# A nanobody interface on Sorangium phosphoserine phosphatase

An isoleucine in a strand of the target, phosphoserine phosphatase from Sorangium, is the meeting point for two loops of the starting nanobody. Each loop rests a side chain against it and hydrogen bonds to its backbone. Around it lie neighbouring strands and helices rich in charged residues.

Target sequence: MTVAIGTACCVAAGEEIAGDEVVVVRQSPWVLIGLADGLGHGPHAAQAASAFCRYVEDHASMPIEDLLTGAGEQLASTRGAAAALLRIDESVGELEFSGVGNIAMKAITRTAMPSFCSAGILGRRVRRLRSFRFPISPGDVVLLHSDGISSGFDLGAFRDLDPEEMARRIVDAHKKSFDDATCVVAVVRDRGAA

Starting nanobody: EVQLVESGGGLVQPGGSLRLSCAASGRIDSNNRMGWYRQAPGKGRELVAGIQTFEGTTGYADSVKGRFTISRDNAKNTLYLQMNSLRPEDTAVYYCAFGRRYRPVLDGGYYDYWGQGTLVTVSS

Predicted complex (target, then binder):
Amino acid sequence: MTVAIGTACCVAAGEEIAGDEVVVVRQSPWVLIGLADGLGHGPHAAQAASAFCRYVEDHASMPIEDLLTGAGEQLASTRGAAAALLRIDESVGELEFSGVGNIAMKAITRTAMPSFCSAGILGRRVRRLRSFRFPISPGDVVLLHSDGISSGFDLGAFRDLDPEEMARRIVDAHKKSFDDATCVVAVVRDRGAA
Amino acid sequence: EVQLVESGGGLVQPGGSLRLSCAASGRIDSNNRMGWYRQAPGKGRELVAGIQTFEGTTGYADSVKGRFTISRDNAKNTLYLQMNSLRPEDTAVYYCAFGRRYRPVLDGGYYDYWGQGTLVTVSS
Repeated sequence: MTVAIGTACCVAAGEEIAGDEVVVVRQSPWVLIGLADGLGHGPHAAQAASAFCRYVEDHASMPIEDLLTGAGEQLASTRGAAAALLRIDESVGELEFSGVGNIAMKAITRTAMPSFCSAGILGRRVRRLRSFRFPISPGDVVLLHSDGISSGFDLGAFRDLDPEEMARRIVDAHKKSFDDATCVVAVVRDRGAA
Repeated sequence: EVQLVESGGGLVQPGGSLRLSCAASGRIDSNNRMGWYRQAPGKGRELVAGIQTFEGTTGYADSVKGRFTISRDNAKNTLYLQMNSLRPEDTAVYYCAFGRRYRPVLDGGYYDYWGQGTLVTVSS
């Protein structure tokens, strides 16, 4: 299977730079997807989100709980962030999730994905980290979004769109007017002829 | 650590066509998107076309939509811009850009590496 990704972002009212950031690292057989939402708005939030994503890029082969712990150490001089990571193994069809704070995951999947983020602020105080593992299959859709997007929407309404168009339509339809609004969508597809 | 080398610029008459190429080398395995920018005399740089390198999603500025086509040859690590129905206002230095960050295809920020530019002049 292969994972096709799309993302969209809208900057908070009155700001020139988003405090949210997406990271994607592809290293066969897996893809790592992250979303960080820096505390507050503007340049300080952006600094925290960027530091998270840079750490993840530089250490992407580490287990995702270790990535969150290590990134948290790098964020100690920032205001901190909410952050979540997904790792999808494309060879075996497994998704691993872990997160801190109020990043949300939504899914249209053959197997239910009951999960939640650990309480706290990465870079400040984080309660015990938890990781969740799920099977994933071709046709599945998984989304991470920041709290600038309302969580009460039907992801199925967007299912037939290309991933970036899906992300754009979700942000346009469900963003809150006062926050940075970011989502990243992963669509699981059949591997073509090898 | 990434090098980008543009080619294919030149002088062309209005209504003509050119194809720009950008050869990418170095550490390109974490490439998430590429784009073509242009800078006309006395103006700032503008993104004219972008592509997500894995997904193949493309996007175009309104000023070039329907006339320009961005494409990529994965085997050669080469980015192309096919420019048709060229107009005098398309006269600019065209730059290839490479981004590691995963951003929407028409987001003009967060490109990490840039080529030297290739001049396109559209004139009778």

All structures and binding changes here are computed from a model's assessment of each interface, and none is measured. Numbering is sequential along each chain and follows no antibody scheme. Each mutant is made from the working design, the best nanobody up to that point.

## CDR3 and CDR2 against the strands and helices

With p.Arg101His applied in CDR3, binding to the target is predicted to be greatly reduced. Binder Arg101 lies against target Glu21, forms a salt bridge with it and hydrogen bonds to Ser50, despite the nearby positive charge of Arg54. The mutant cannot be placed reliably on the target. Histidine, shorter and mostly neutral, probably cannot span these partners.

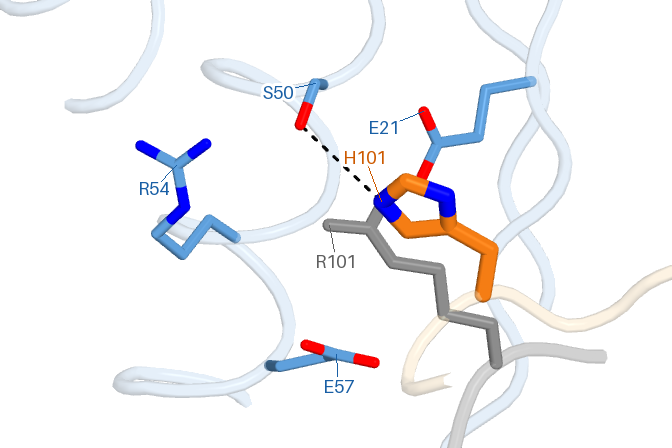
The p.Arg101His site, with the old side chain in gray, the new one in orange and target Glu21, Ser50, Arg54 and Glu57 in blue. The close-ups each come from a single predicted structure, whose polar contacts are dashed; a bond that most other predictions lack is treated as absent in the text.

For p.Tyr102Ile in CDR3, the predicted verdict is a loss. Binder Tyr102 covers target Ile5, Gly6, Thr7 and Val24 and hydrogen bonds to the Ile5 backbone. The mutant docks differently, with isoleucine against target Thr7, Val22 and Val24 and a main-chain hydrogen bond to Val22. A branched side chain seems to fit this strand surface less well than a flat ring.

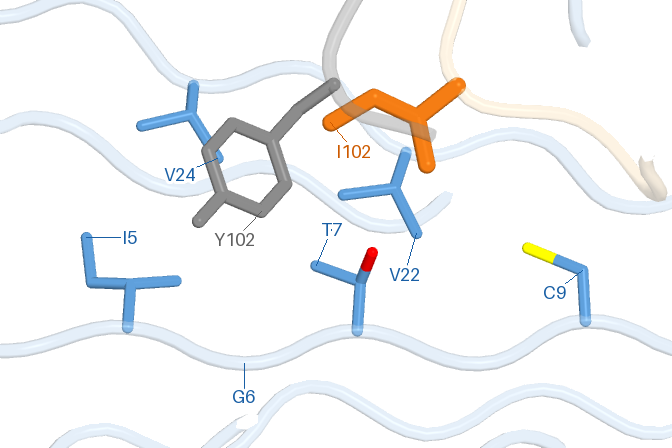
The p.Tyr102Ile site with target Ile5, Gly6, Thr7, Cys9, Val22 and Val24.

As a variant of the working design, the CDR2 mutant combining p.Phe54Leu and p.Glu55Asp is expected to be a much weaker binder. Binder Phe54 leans on target Arg26, while binder Glu55 forms a salt bridge with that arginine, contacts Ala4 and Ile5, and hydrogen bonds to the Ile5 backbone. No dependable complex emerges. Loss of the ring, shortening of the acid, or both could be responsible.

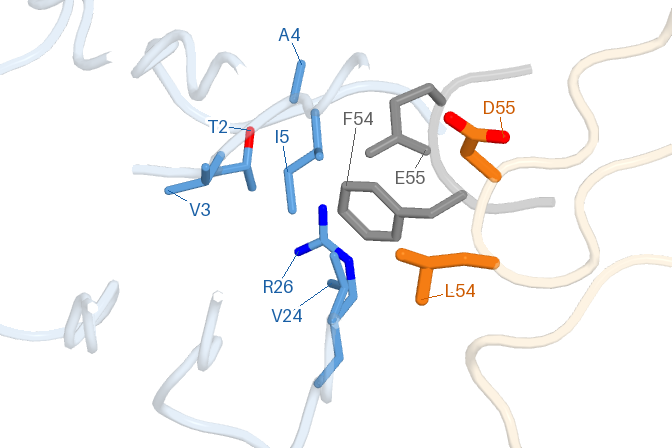
The p.Phe54Leu and p.Glu55Asp sites with target Thr2, Val3, Ala4, Ile5, Val24 and Arg26.

In silico, affinity with p.Gln52Met in CDR2 and p.Val105Gln in CDR3 declines sharply relative to the working design. Both original residues hydrogen bond to Glu164 on a target helix, the valine doing so through its backbone while also resting against it. The mutant's placement is uncertain. Methionine lacks glutamine's amide, and glutamine is longer and more polar than valine, but their effects cannot be separated.

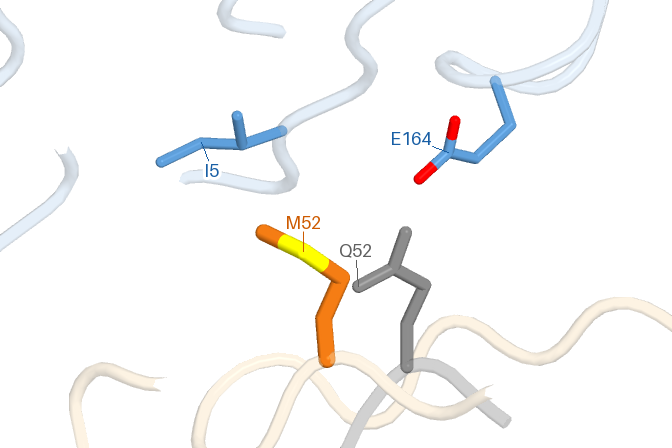
The p.Gln52Met site with target Ile5 and Glu164.

With p.Tyr102Gln applied, modelled binding is much reduced, and no convincing arrangement is found. Glutamine could in principle hydrogen bond to the target's Ile5 backbone, but it offers no broad nonpolar face to Gly6, Thr7 and Val24. Hydrogen bonding capacity alone appears insufficient here.

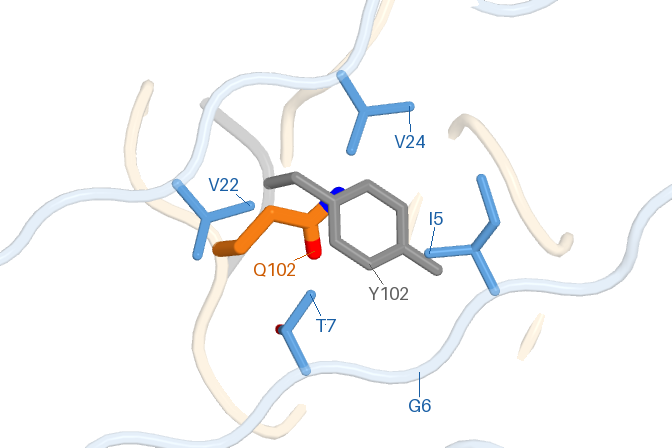
The p.Tyr102Gln site with target Ile5, Gly6, Thr7, Val22 and Val24.

For p.Phe54Tyr, the computed verdict is a loss. The tyrosine lies against target Arg26 as phenylalanine does, and binder Asn31 gains a contact with target Val24. These contacts do not explain why the added hydroxyl is disfavored.

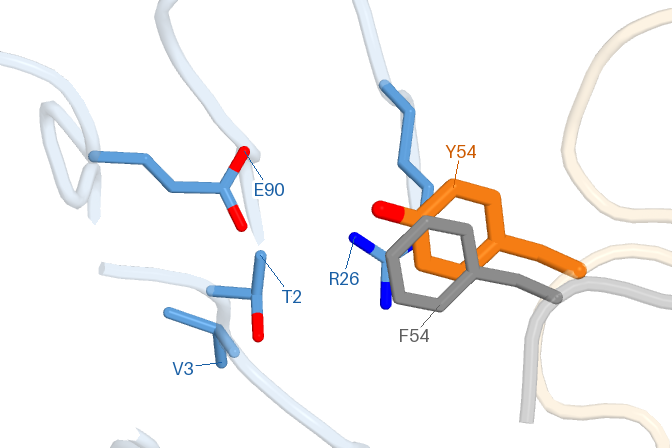
The p.Phe54Tyr site with target Thr2, Val3, Arg26 and Glu90.

The CDR2 mutant p.Thr57His is predicted to be a far weaker binder than the working design. Binder Thr57 sits against target Glu164, whereas the mutant has no well-defined position. An imidazole ring may be too bulky for the space that threonine occupies.

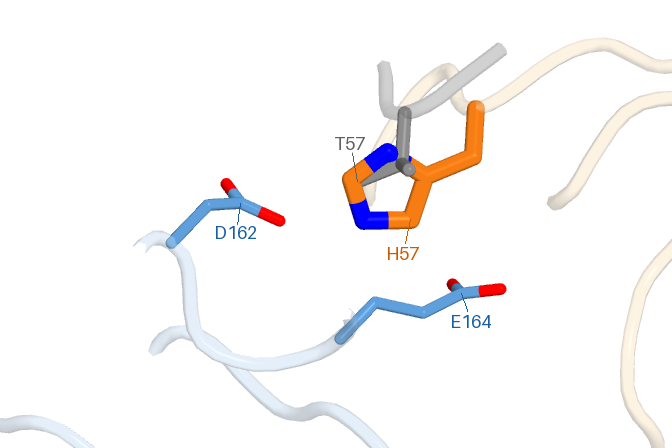
The p.Thr57His site with target Asp162 and Glu164.

## CDR3 and the margins of the site

In silico, affinity with p.Arg103Ser and p.Tyr110Gly, both in CDR3, falls far below that of the working design. Binder Arg103 only grazes target Thr7, as binder Tyr110 does target Ile17, yet the mutant fails to dock reliably. Such light contacts do not account for the result. One or both mutations may alter the loop's shape or flexibility.

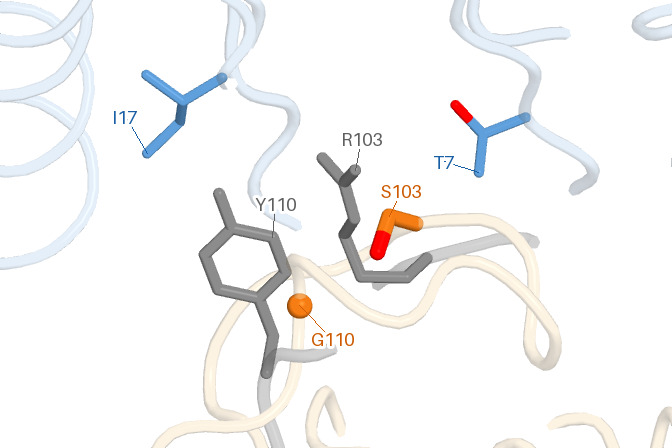
The p.Arg103Ser and p.Tyr110Gly sites with target Thr7 and Ile17.

With p.Arg101Gly applied, binding is expected to be severely reduced. Glycine removes the side chain that links target Glu21 and Ser50, and the complex becomes uncertain. Like the histidine mutant, this suggests a need for a long, positively charged residue.

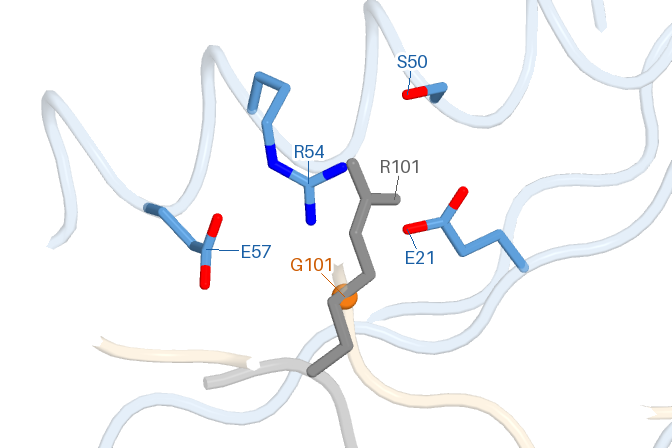
The p.Arg101Gly site with target Glu21, Ser50, Arg54 and Glu57.

For p.Pro104Asp in CDR3, the predicted verdict is a large loss. Binder Pro104 rests on target Thr7, and the mutant yields no trustworthy placement. Aspartate may loosen a turn that proline restrains, or bring a negative charge too near target Glu164.

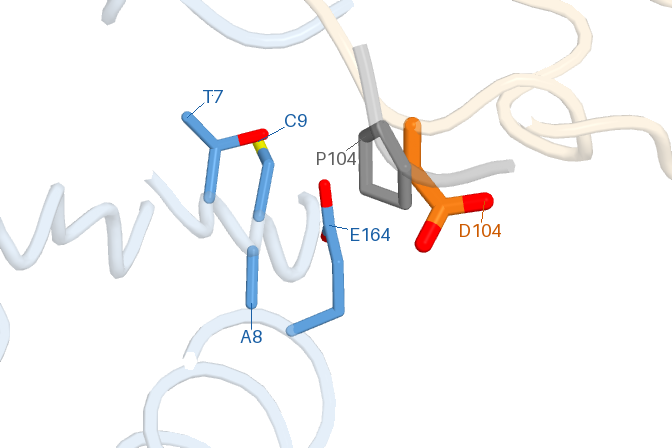
The p.Pro104Asp site with target Thr7, Ala8, Cys9 and Glu164.

As a variant of the working design, the mutant combining p.Asn31Ile in CDR1 and p.Tyr110Thr in CDR3 is predicted to be a stronger binder. Binder position 31 has no persistent target contact before or after, and Thr110 gives up the tyrosine's faint contact with target Ile17. Elsewhere, binder Arg100 gains a salt bridge to target Asp58, while binder Arg101 gains one to target Glu57 and a contact with Cys53. The benefit therefore looks indirect, perhaps from CDR3 settling against this helix, and neither mutation can be credited alone. Both enter the working design.

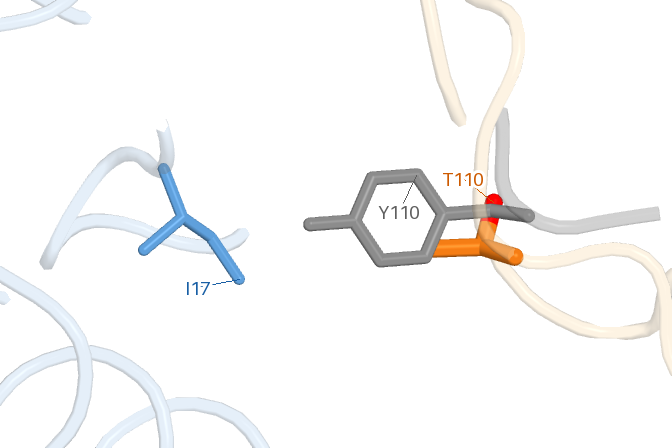
The p.Tyr110Thr site with target Ile17.

## The loops facing the target's acidic residues

In silico, affinity with p.Thr57Glu and p.Arg100Asp declines steeply. In the working design, binder Thr57 now just brushes target Glu164, while binder Arg100 pairs with target Asp58 and hydrogen bonds to the Glu57 backbone. The mutant has no reliable docking. Each mutation would put an acid near a target acid, so repulsion at either site is plausible.

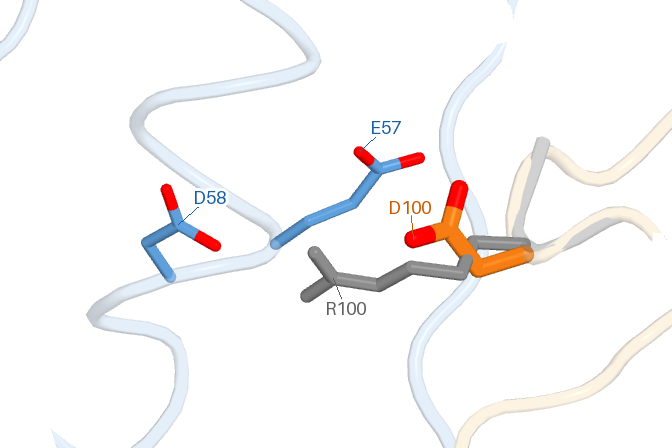
The p.Arg100Asp site, overlaid on the earlier design's pose, with target Glu57 and Asp58.

With p.Arg101Glu and p.Tyr102His applied, predicted binding is greatly reduced and the complex is poorly defined. Binder Arg101 forms salt bridges with target Glu21 and Glu57, which would probably both repel glutamate. Histidine also presents a smaller, more polar ring to target Ile5, Thr7 and Val24, so the charge reversal need not be the only cause.

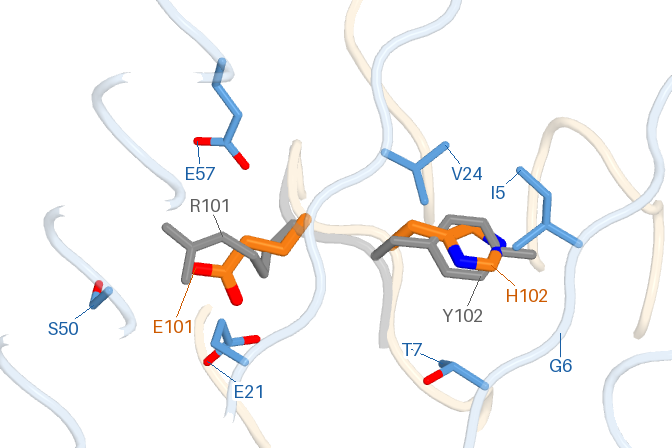
The p.Arg101Glu and p.Tyr102His sites, overlaid on the earlier design's pose, with target Ile5, Gly6, Thr7, Glu21, Val24, Ser50 and Glu57.

For p.Gly108Pro in CDR3, the computed verdict is a gain. Neither residue makes lasting contact with the target, but binder Arg101 recovers its hydrogen bond to target Ser50. Proline restricts a backbone that glycine leaves free, and may hold the loop in a suitable shape. The mutation is carried forward.

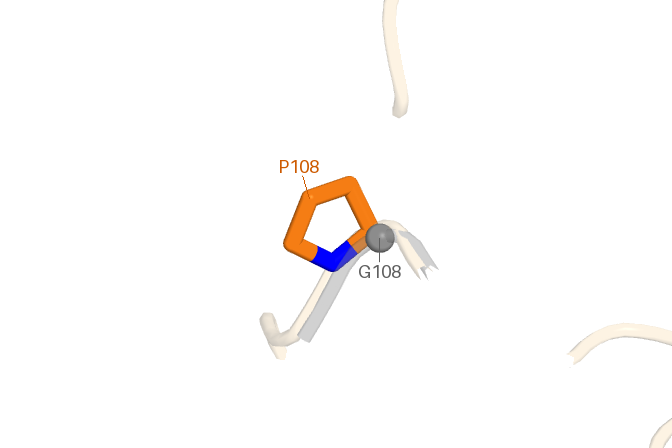
The p.Gly108Pro site, with no target residue near enough to be drawn.

## The three loops around Val24, Arg26 and Ser50 of the target

The mutant combining p.Asn32Leu in CDR1 and p.Glu55Val in CDR2 is expected to be a much weaker binder than the working design. Binder Asn32 and Glu55 hydrogen bond to the target backbone at Val24 and Ile5, respectively, and the glutamate also pairs with target Arg26. No credible arrangement is found for the mutant. Nonpolar side chains cannot supply these bonds, which likely explains the loss, although each mutation's share is unknown.

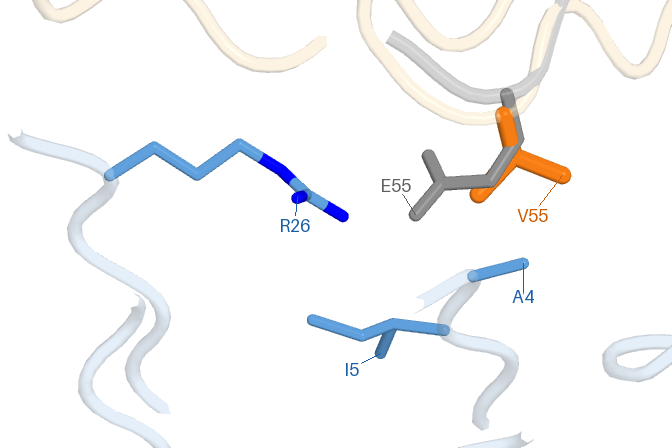
The p.Glu55Val site, overlaid on the earlier design's pose, with target Ala4, Ile5 and Arg26.

In silico, the affinity of p.Tyr102Phe is about on par with the working design. Phenylalanine still covers target Ile5, Gly6, Thr7 and Val24, though the hydrogen bond to the Ile5 backbone disappears, as does that between binder Arg101 and target Ser50. Together with the isoleucine and glutamine mutants, this implies that the ring matters more than its hydroxyl. The working design keeps tyrosine.

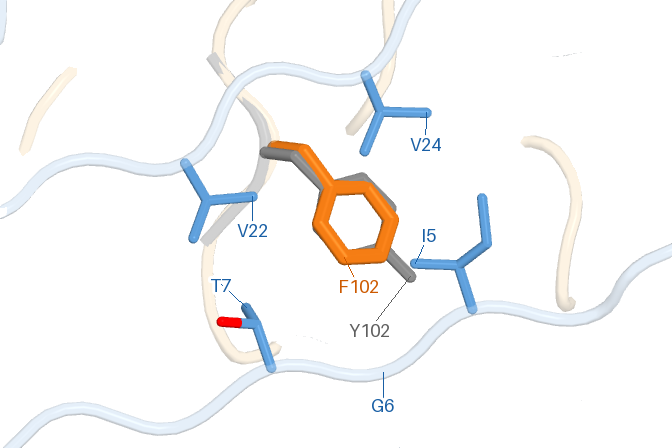
The p.Tyr102Phe site with target Ile5, Gly6, Thr7, Val22 and Val24.

With p.Asn32Arg applied, modelled binding is strongly reduced. The short amide of binder Asn32 reaches the backbone of target Val24, whereas the mutant cannot be positioned with confidence. Arginine may be too long for that bond, and its charge may be unwelcome near target Arg26.

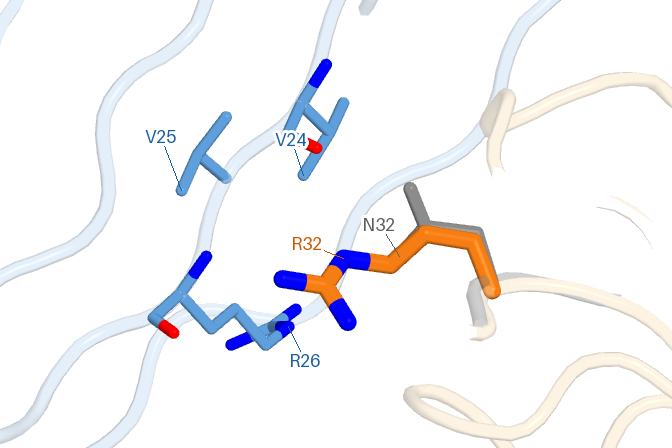
The p.Asn32Arg site, overlaid on the earlier design's pose, with target Val24, Val25 and Arg26.

For p.Thr53Arg in CDR2 together with p.Thr110Lys in CDR3, the predicted verdict is a gain. Neither threonine engages the target consistently, nor does the new Arg53. Binder Lys110, however, hydrogen bonds to target Ser50, and binder Thr57 settles back against target Glu164. Lysine's reach plausibly helps, but an indirect contribution from the arginine cannot be excluded. Both mutations are retained.

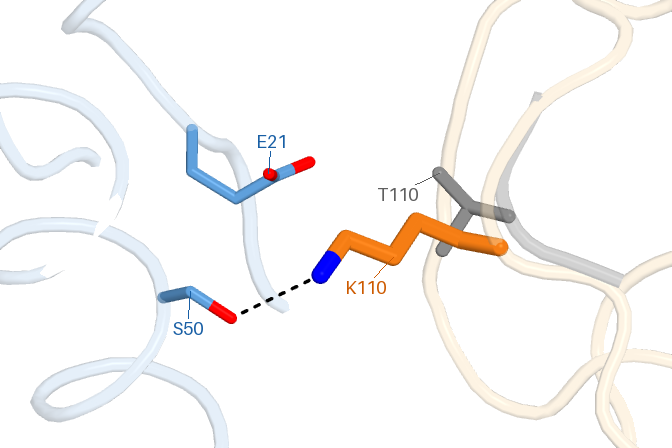
The p.Thr110Lys site with target Glu21 and Ser50.

## The interface as a whole

The best design overall carries p.Asn31Ile, p.Thr53Arg, p.Gly108Pro and p.Tyr110Lys relative to the starting nanobody. It is predicted to bind far better than the start, and its interface is modelled with confidence.

Final nanobody: EVQLVESGGGLVQPGGSLRLSCAASGRIDSINRMGWYRQAPGKGRELVAGIQRFEGTTGYADSVKGRFTISRDNAKNTLYLQMNSLRPEDTAVYYCAFGRRYRPVLDPGKYDYWGQGTLVTVSS

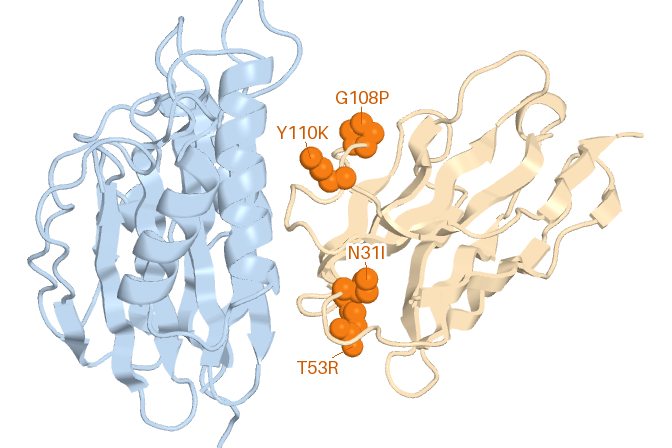
The whole final complex, with the target in pale blue, the binder in pale orange and side chains that differ from the start as orange spheres.

On the target's strands, the predictions favor tyrosine or phenylalanine at binder position 102, lying across target Ile5 to Thr7 and Val24, with binder Pro104 against target Thr7 and Ala8. They also favor polar side chains that reach the strand backbones, namely binder Asn32 and Glu55. The latter shares target Arg26 with binder Phe54.

Toward the acidic residues, the predictions favor long, positive side chains. In the final model, binder Arg101 pairs with target Glu21 and Glu57, binder Arg100 with target Asp58, and binder Arg103 with target Glu21, although only Arg101 is tested alone. Binder Gln52, a compact Thr57 and Val105 surround target Glu164. At the margins, proline suits binder position 108, and Lys110 offers a bond to target Ser50.

The changes to avoid, on these predictions, are shortening or reversing the charge of the binder's interface arginines, losing the ring at 102, adding a hydroxyl at 54, placing bulky residues at 32 or 57, introducing an acid at 104, and exchanging hydrogen bonding side chains for nonpolar ones. The favored designs keep the central contacts and vary positions that initially touch the target little or not at all.